Scientist: How does the starting minibinder sit on its target, a group II truncated hemoglobin from Streptomyces?

The target sequence is: MAGTTLEVTVTMYDHVGGEDALRRLAEAFHRAAVADPQIGRMFRYTGDAHVRHLTAYLVEVFGHGSAFTDEIGGFEHVKKMHADLRITDEQRERFVELMLAAADEVELPDDERFRTRFEEQLRRAAAITTRASRMSQEDLGTRHGTLGRWTW

The starting binder is: MTDEEFERLFKKYSNSSSFLDDVERELRAKGKLTPEVRRIIRDMKSDLRDYRRYKGGDLFKEKFYRTMNFLLRALR

The predicted pose of the binder on its target:
């Protein structure tokens, strides 16, 4: 079986195992977040809508389609939803910790390339939303942008 | 407020922003319709529209909780 293998560029979506993998990640994260003493208050009333929205967000940023942007308000809605919540640095770090633990729990790929890139992009996204949480809706409403893709 | 009181208020009022018009009218009558109160009401109406449009929201209930606590205190 020795031969030249053609490399095919795959998105993080294909690598991770697609929507089912990302839904499992979102479900595990949601359970952990609701139960967490540091951030659980922000999520304890969200119900199944949080899992649905987070799954759509992850699917899109991992490189598959644009359903979050087309149907759930996209990047501007994400920022608006965080307005005035004034998320602390400690809350941001806890969010990242729980998401990484959820990735372990649902057994996402554990190769170094994927895990390094996943954490980098997760931390970048969390920093953006934490900054938005310290702004008013009016301040955010004068800005426009698109949801970035988490690429290699 | 208690979690039970919150859930009752959320179920009762999350389907429409019309109750915010009633709250605004009451606060105006009490001389408490300050610019900050107007902003909080305006922002909640906007967030409620998004919540209904997108059939849920990640952090909307927390914002609703904070807003209701603020408005209930102001209505005293």
């Amino acid at each position: 079986m020795a031969g030249t293998t053609l490399e095919v560029t795959v998105t993080m979506y294909d690598h991770v195992g697609g929507e089912d993998a990302l839904r499992r990640l979102a479900e595990a994260f949601h359970r952990a977040a609701v139960a967490d003493p540091q951030i659980g208050r922000m999520f304890r009333y969200t119900g199944d809508a949080h899992v649905r929205h987070l799954t759509a967000y992850l699917v899109e940023v991992f490189g598959h389609g644009s359903a979050f942007t087309d149907e759930i308000g996209g990047f501007e809605h994400v920022k608006k939803m965080h307005a005035d919540l004034r998320i602390t640095d400690e809350q941001r770090e806890r969010f990242v910790e729980l998401m990484l633990a959820a990735a372990d729990e649902v057994e996402l790929p554990d190769d170094e390339r994927f895990r390094t890139r996943f954490e980098e992009q997760l931390r970048r996204a969390a920093a953006i939303t934490t900054r938005a949480s310290r702004m008013s809706q009016e301040d955010l409403g004068t800005r426009h942008g698109t949801l970035g893709r988490w690429t290699w | 407020m208690t979690d039970e009181e919150f859930e009752r208020l959320f179920k009762k009022y999350s389907n429409s922003s019309s109750f915010l018009d009633d709250v605004e009218r009451e606060l105006r009558a009490k001389g408490k319709l300050t610019p900050e109160v107007r902003r909080i009401i305006r922002d909640m109406k906007s967030d409620l529209r998004d919540y209904r449009r997108y059939k849920g929201g990640d952090l909307f209930k927390e914002k609703f909780y904070r807003t209701m606590n603020f408005l209930l205190r102001a209505l005293r």

Colleague: All structures and binding changes here are computed predictions, not observations. Along binder helix 3, R39 and D50 form salt bridges with target D84 and K80, while Y54 rests against target E71, I72, G73 and H77. In the following loop, L59 nestles among target M42, F43, H82 and L85. Helix 4 pairs E62 with target R41, and its K61, K63 and R66 hydrogen-bond to the target backbone. Helix 1 reaches target R44 and Y45.

Scientist: Could E62Y give the binder a tighter hold on the target?

Colleague: No, the predicted hold stays similar. Tyrosine gives up the salt bridge to target R41 but lies against R41, M42 and now L85, so nonpolar contact may offset the lost charge pair. The starting design remains our template, the best design so far.

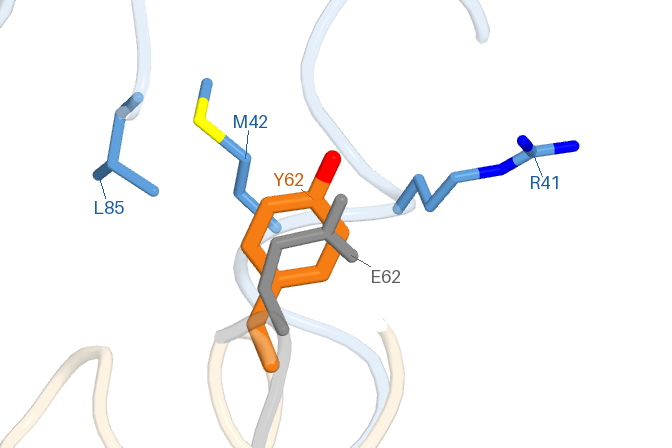
E62Y beside target R41, M42 and L85, with the old side chain gray, the new one orange and target residues blue. The close-ups each come from a single predicted structure, whose polar contacts are dashed; the text goes by what most predictions agree on, which may be fewer bonds.

Scientist: Assuming the L59M+E62N mutant were built, would it beat the template?

Colleague: Probably not; it is predicted to fall short. Methionine leaves the leucine's largely hydrophobic patch for target M81, and asparagine trades the bridge to target R41 for a backbone hydrogen bond with M42. Either loss could be responsible.

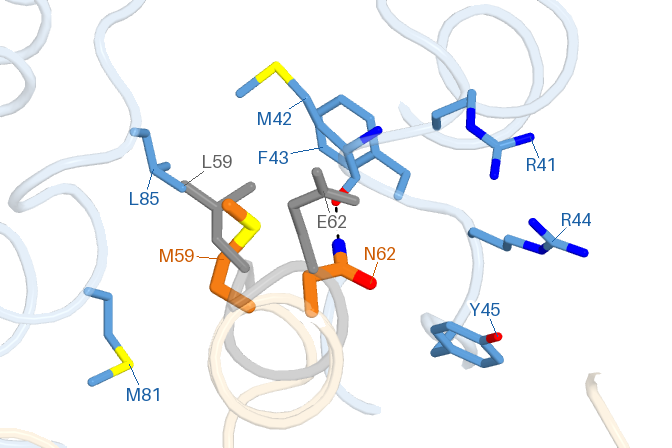
L59M+E62N with target R41, M42, F43, M81 and L85.

Scientist: Is E7L+Y54D neutral as far as binding goes?

Colleague: No, it is modelled as detrimental. Binder L7 still touches target Y45, but D54 loses the tyrosine's packing and the backbone hydrogen bond to target H53. A short acid plausibly makes a poor substitute for a broad ring, especially near target E71, though neither change is tested alone.

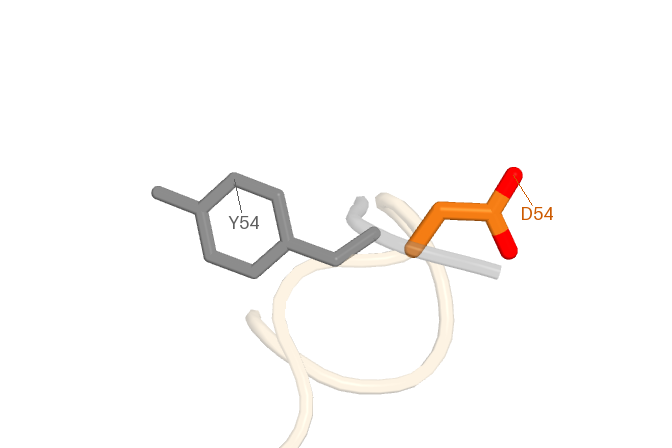
Y54D, with the old binder laid onto the new pose.

Scientist: Where does D3S+G57A+F60M+K61Q land relative to the template?

Colleague: Far below it in the predictions, with no reliable placement on the target. The changes remove the acid that pairs with target R44 and the lysine that bonds to Y45's backbone. Replacing glycine might also strain the binder's loop, but the effects cannot be separated.

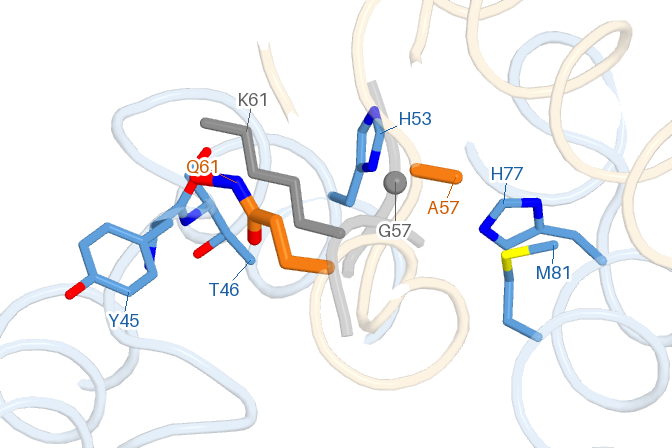
K61Q and G57A with target Y45, T46, H53, H77 and M81.

Scientist: If F6Y+D50N+Y54E+D58N were made, would binding suffer?

Colleague: Yes, predicted binding would suffer badly, and the bound arrangement is uncertain. In the template, D50 pairs with target K80 and Y54 covers the surface around target I72. Losing that charge and ring together may be too costly.

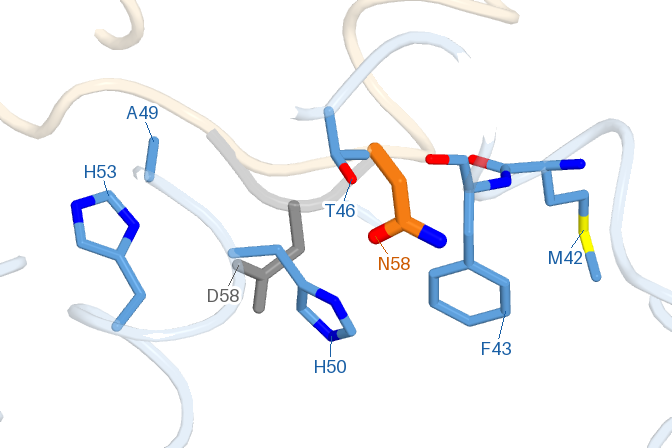
D58N laid onto the template's pose, with target T46, A49, H50 and H53.

Scientist: Does the binder bind better with D47E+K63P?

Colleague: No, it is computed to be far worse, without a trustworthy pose. Binder D47 normally hydrogen-bonds to target Q137, and binder K63 to target K80's backbone. Proline cannot donate that bond and may distort helix 4, while the longer glutamate may fit poorly.

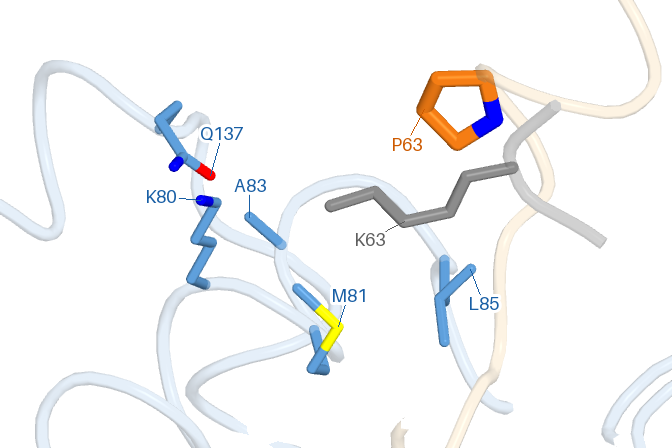
K63P with target K80, M81, A83, L85 and Q137.

Scientist: Could I40K+S46A+K61Q+K63R tighten the hold?

Colleague: No, a much looser hold is expected, and no convincing complex emerges. Alanine removes a hydroxyl that bonds to target K80, and both replaced lysines bond to target backbone in the template. Binder I40 has no lasting target contact, but a charge there might unsettle the fold.

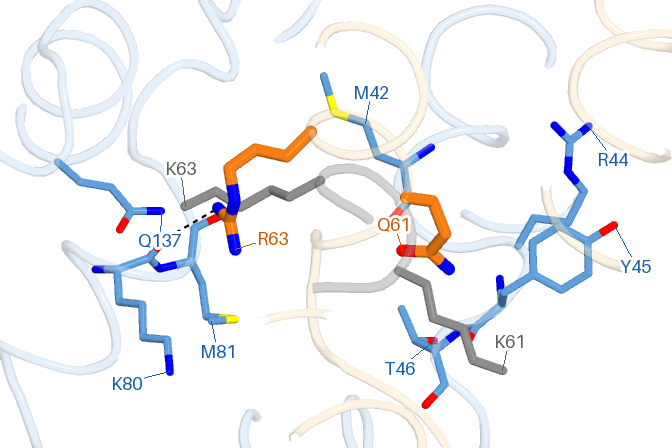
K63R and K61Q with target Y45, T46, K80 and M81.

Scientist: Assuming the L48M mutant were built, would it beat the template?

Colleague: Most likely, yes, according to the prediction, so it becomes the template. Neither side chain at this helix 3 position steadily touches the target, and binder L59 loses contact with target F43. The contacts do not explain the gain; altered packing inside the binder is one possibility.

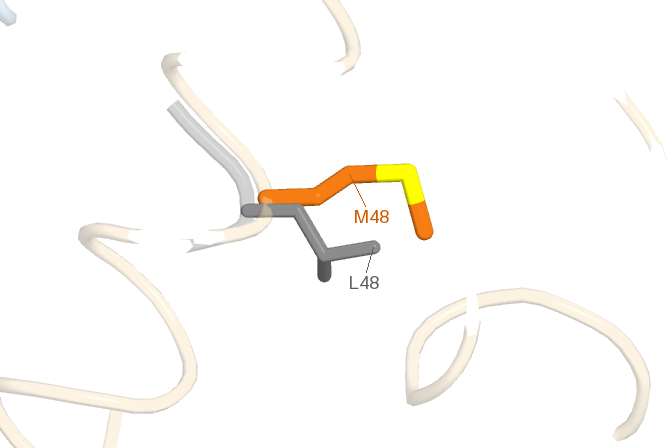
L48M in the binder.

Scientist: Is R39F+K61W neutral for binding?

Colleague: No, it is predicted to be severely detrimental, leaving the docking unresolved. Phenylalanine cannot keep the salt bridge to target D84, and tryptophan may be too bulky beside target Y45. Either could contribute.

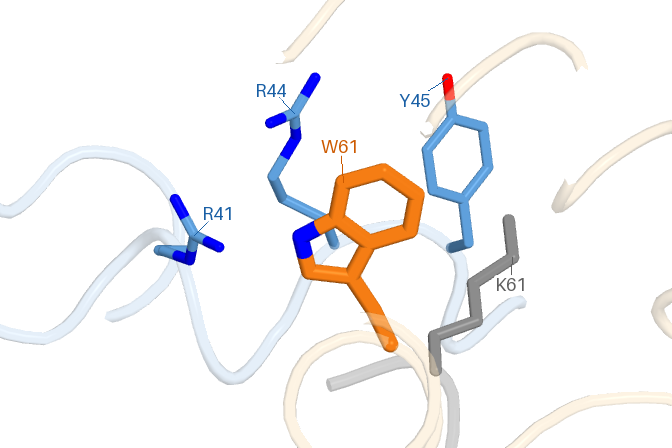
K61W with target R41, R44 and Y45.

Scientist: Where does E62Y+R66V land?

Colleague: Below the template, as modelled. Tyrosine exchanges the salt bridge for packing against target R41, M42, Y45 and L85. Valine loses the arginine's hydrogen bonds to the backbone of target D84 and L85. The added packing apparently cannot cover these polar losses.

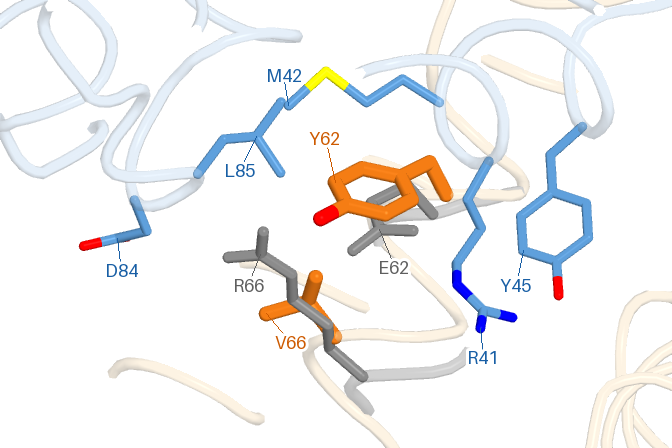
E62Y+R66V with target R41, M42, Y45, D84 and L85.

Scientist: If E7G+D58E were made, would binding suffer?

Colleague: Yes, a large drop is predicted, with no dependable pose. Glycine removes a side chain lying against target Y45 and may weaken helix 1. Binder D58 fits against target H50, H53 and M81, hydrogen-bonding to H53, and a longer acid might spoil that fit.

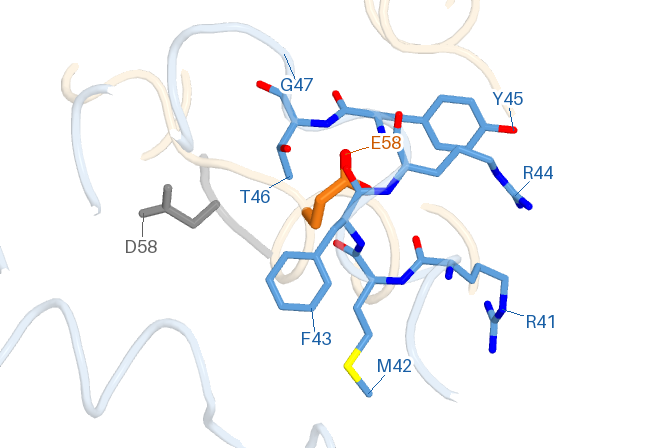
D58E laid onto the template's pose, with target residues R41 through G47.

Scientist: Does the template carrying L48M bind better with E62Y alone?

Colleague: No, predicted binding is worse. The ring again meets target R41, M42 and L85 at the expense of the salt bridge. This time binder R66 also lets go of target L85, which may tip the balance.

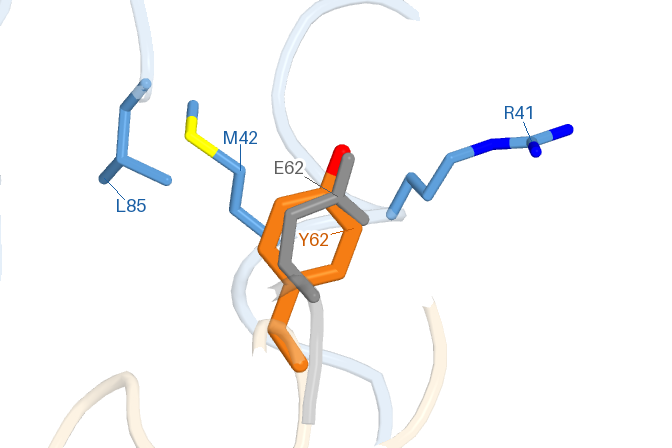
E62Y with target R41, M42 and L85.

Scientist: Could L59S+E62Q give a tighter hold?

Colleague: No, the computed hold is far looser, and the binder's position is unclear. Serine is probably too small and polar to replace leucine against target M42, H82 and L85, while glutamine lacks the charge that pairs with target R41.

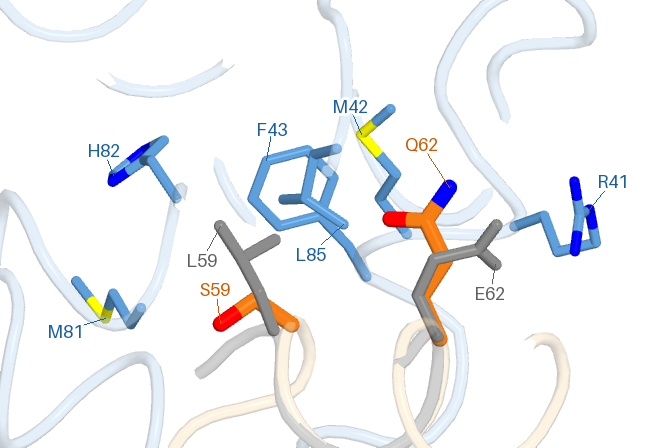
L59S+E62Q laid onto the template's pose, with target R41, M42, F43, M81, H82 and L85.

Scientist: Assuming T2S+R73A were built, would it beat the template?

Colleague: Most likely, yes; predicted binding improves, and both changes carry forward alongside L48M. Neither position, one at the binder's N-terminus and the other in helix 4, has a lasting target contact before or after. Binder D58 even loses target H53, so the interface offers no clear explanation.

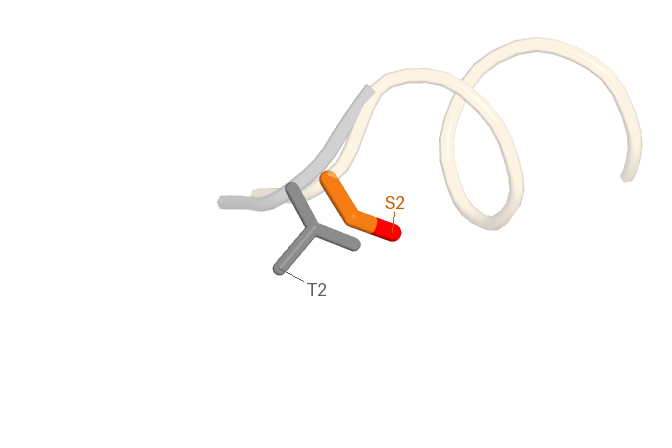
T2S in the binder.

Scientist: Is D43N+G56D+K61W+Y65E neutral?

Colleague: No, it is strongly detrimental in the model, with no credible bound arrangement. Asparagine should ease repulsion from target D84, but any benefit is swamped. Losing a loop glycine or placing tryptophan beside target Y45 might be responsible. Binder Y65 only grazes target R41 in the template.

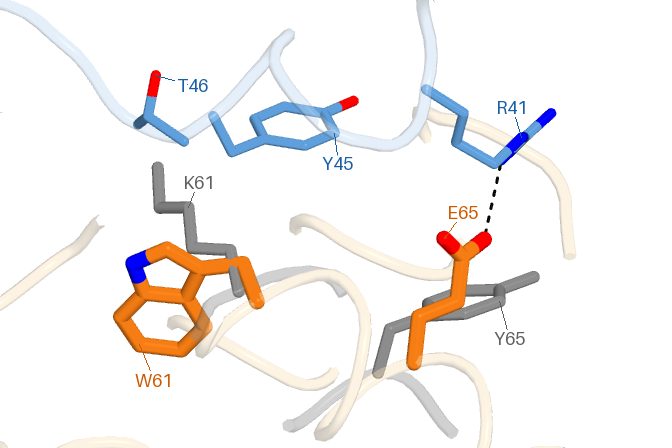
K61W and Y65E with target R41, Y45 and T46.

Scientist: Where does R39Y+E62I land relative to the template?

Colleague: Far below it, by prediction, and without a settled pose. The uncharged replacements cannot form the salt bridges to target D84 and R41, which may help orient helices 3 and 4.

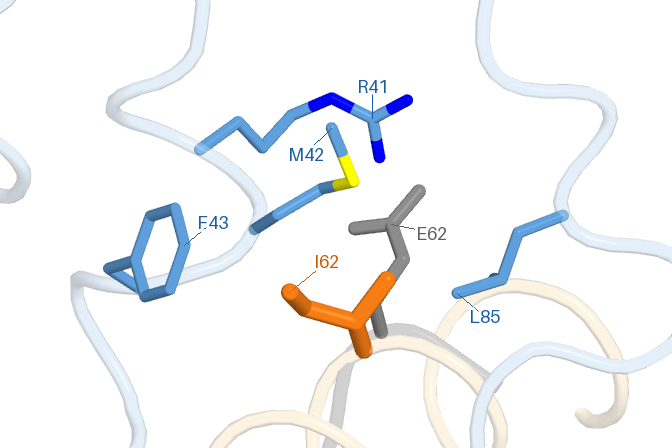
E62I laid onto the template's pose, with target R41, M42, F43 and L85.

Scientist: If E62Y were made now, with T2S+L48M+R73A in place, would binding suffer?

Colleague: Yes, it is expected to suffer. Tyrosine makes its familiar trade of the salt bridge for contact with target R41, M42 and L85. Binder D58 regains target H53 but leaves M81, and binder R66 shifts its backbone bond from target L85 to D84. These adjustments seem not to compensate.

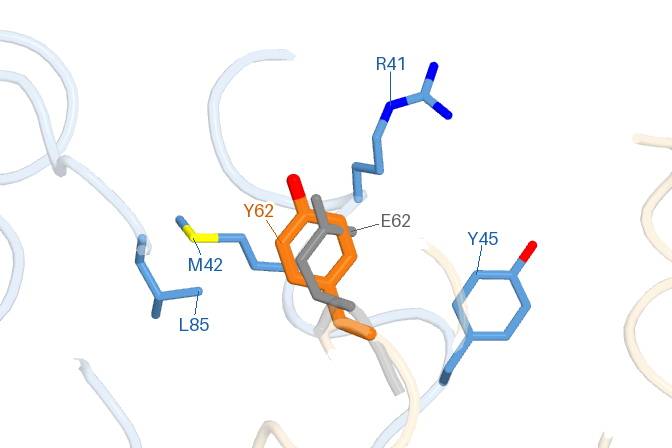
E62Y with target R41, M42, Y45 and L85.

Scientist: Does the binder bind better with F19L+K61P+E62Y+K63R?

Colleague: Yes, predicted binding is better, and this mutant becomes the template. Proline touches target T46 as well as Y45, and sits near the start of helix 4, where helices tolerate it best. Tyrosine again replaces the salt bridge with packing. Arginine bonds to the backbone of target M81 and A83, where lysine reaches K80 and M81. Binder position 19, in helix 2, stays off the interface. Binder D3 now pairs with target R41, perhaps replacing the charge lost from binder E62, but no single change can take the credit.

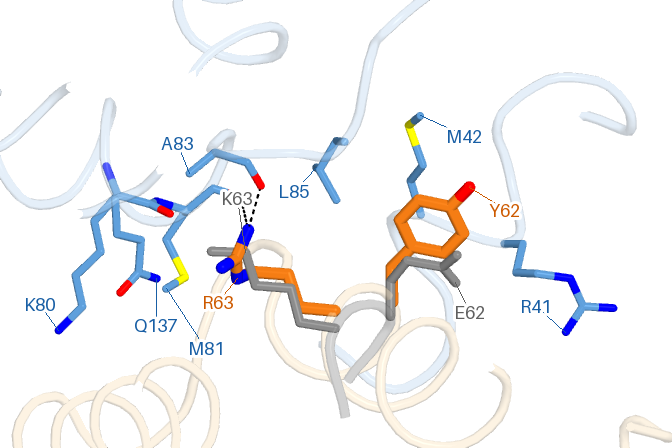
K63R and E62Y with target R41, M42, K80, M81, A83 and L85.

Scientist: Which design is best overall?

Colleague: The one carrying T2S+F19L+L48M+K61P+E62Y+K63R+R73A. It is predicted to bind far better than the start, with a confidently modelled interface.

Its sequence is: MSDEEFERLFKKYSNSSSLLDDVERELRAKGKLTPEVRRIIRDMKSDMRDYRRYKGGDLFPYRFYRTMNFLLAALR

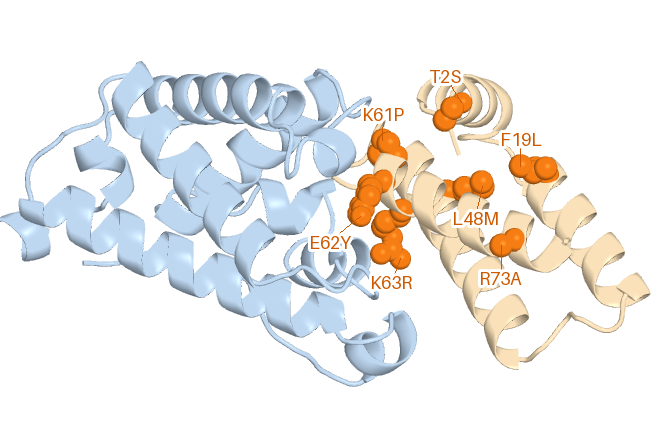
The final complex, with the target pale blue, the binder pale orange and side chains that differ from the start as orange spheres.

Scientist: So what does this target want from a binder?

Colleague: The predictions favor nonpolar packing bordered by complementary charges. That means leucine at binder position 59 against target M42, F43, M81 and H82, and an aromatic ring at binder 54 against target I72 and H77. They favor keeping binder R39 opposite target D84, binder D50 opposite target K80, and long hydrogen-bond donors at binder 63 and 66 to reach the target backbone.

Target R41 seems to want an acidic partner. Tyrosine at binder 62 is neutral or harmful alone, and appears in an improved design only alongside F19L+K61P+K63R, where binder D3 supplies that acid. Changes away from the interface, namely L48M and T2S+R73A, also improve predicted binding.

The predictions disfavor mutants with acids at binder 54, serine or methionine at 59, aromatics at 39, tryptophan at 61, proline at 63 or valine at 66. Each comes with other changes, so these are choices to avoid provisionally, with their individual costs unknown.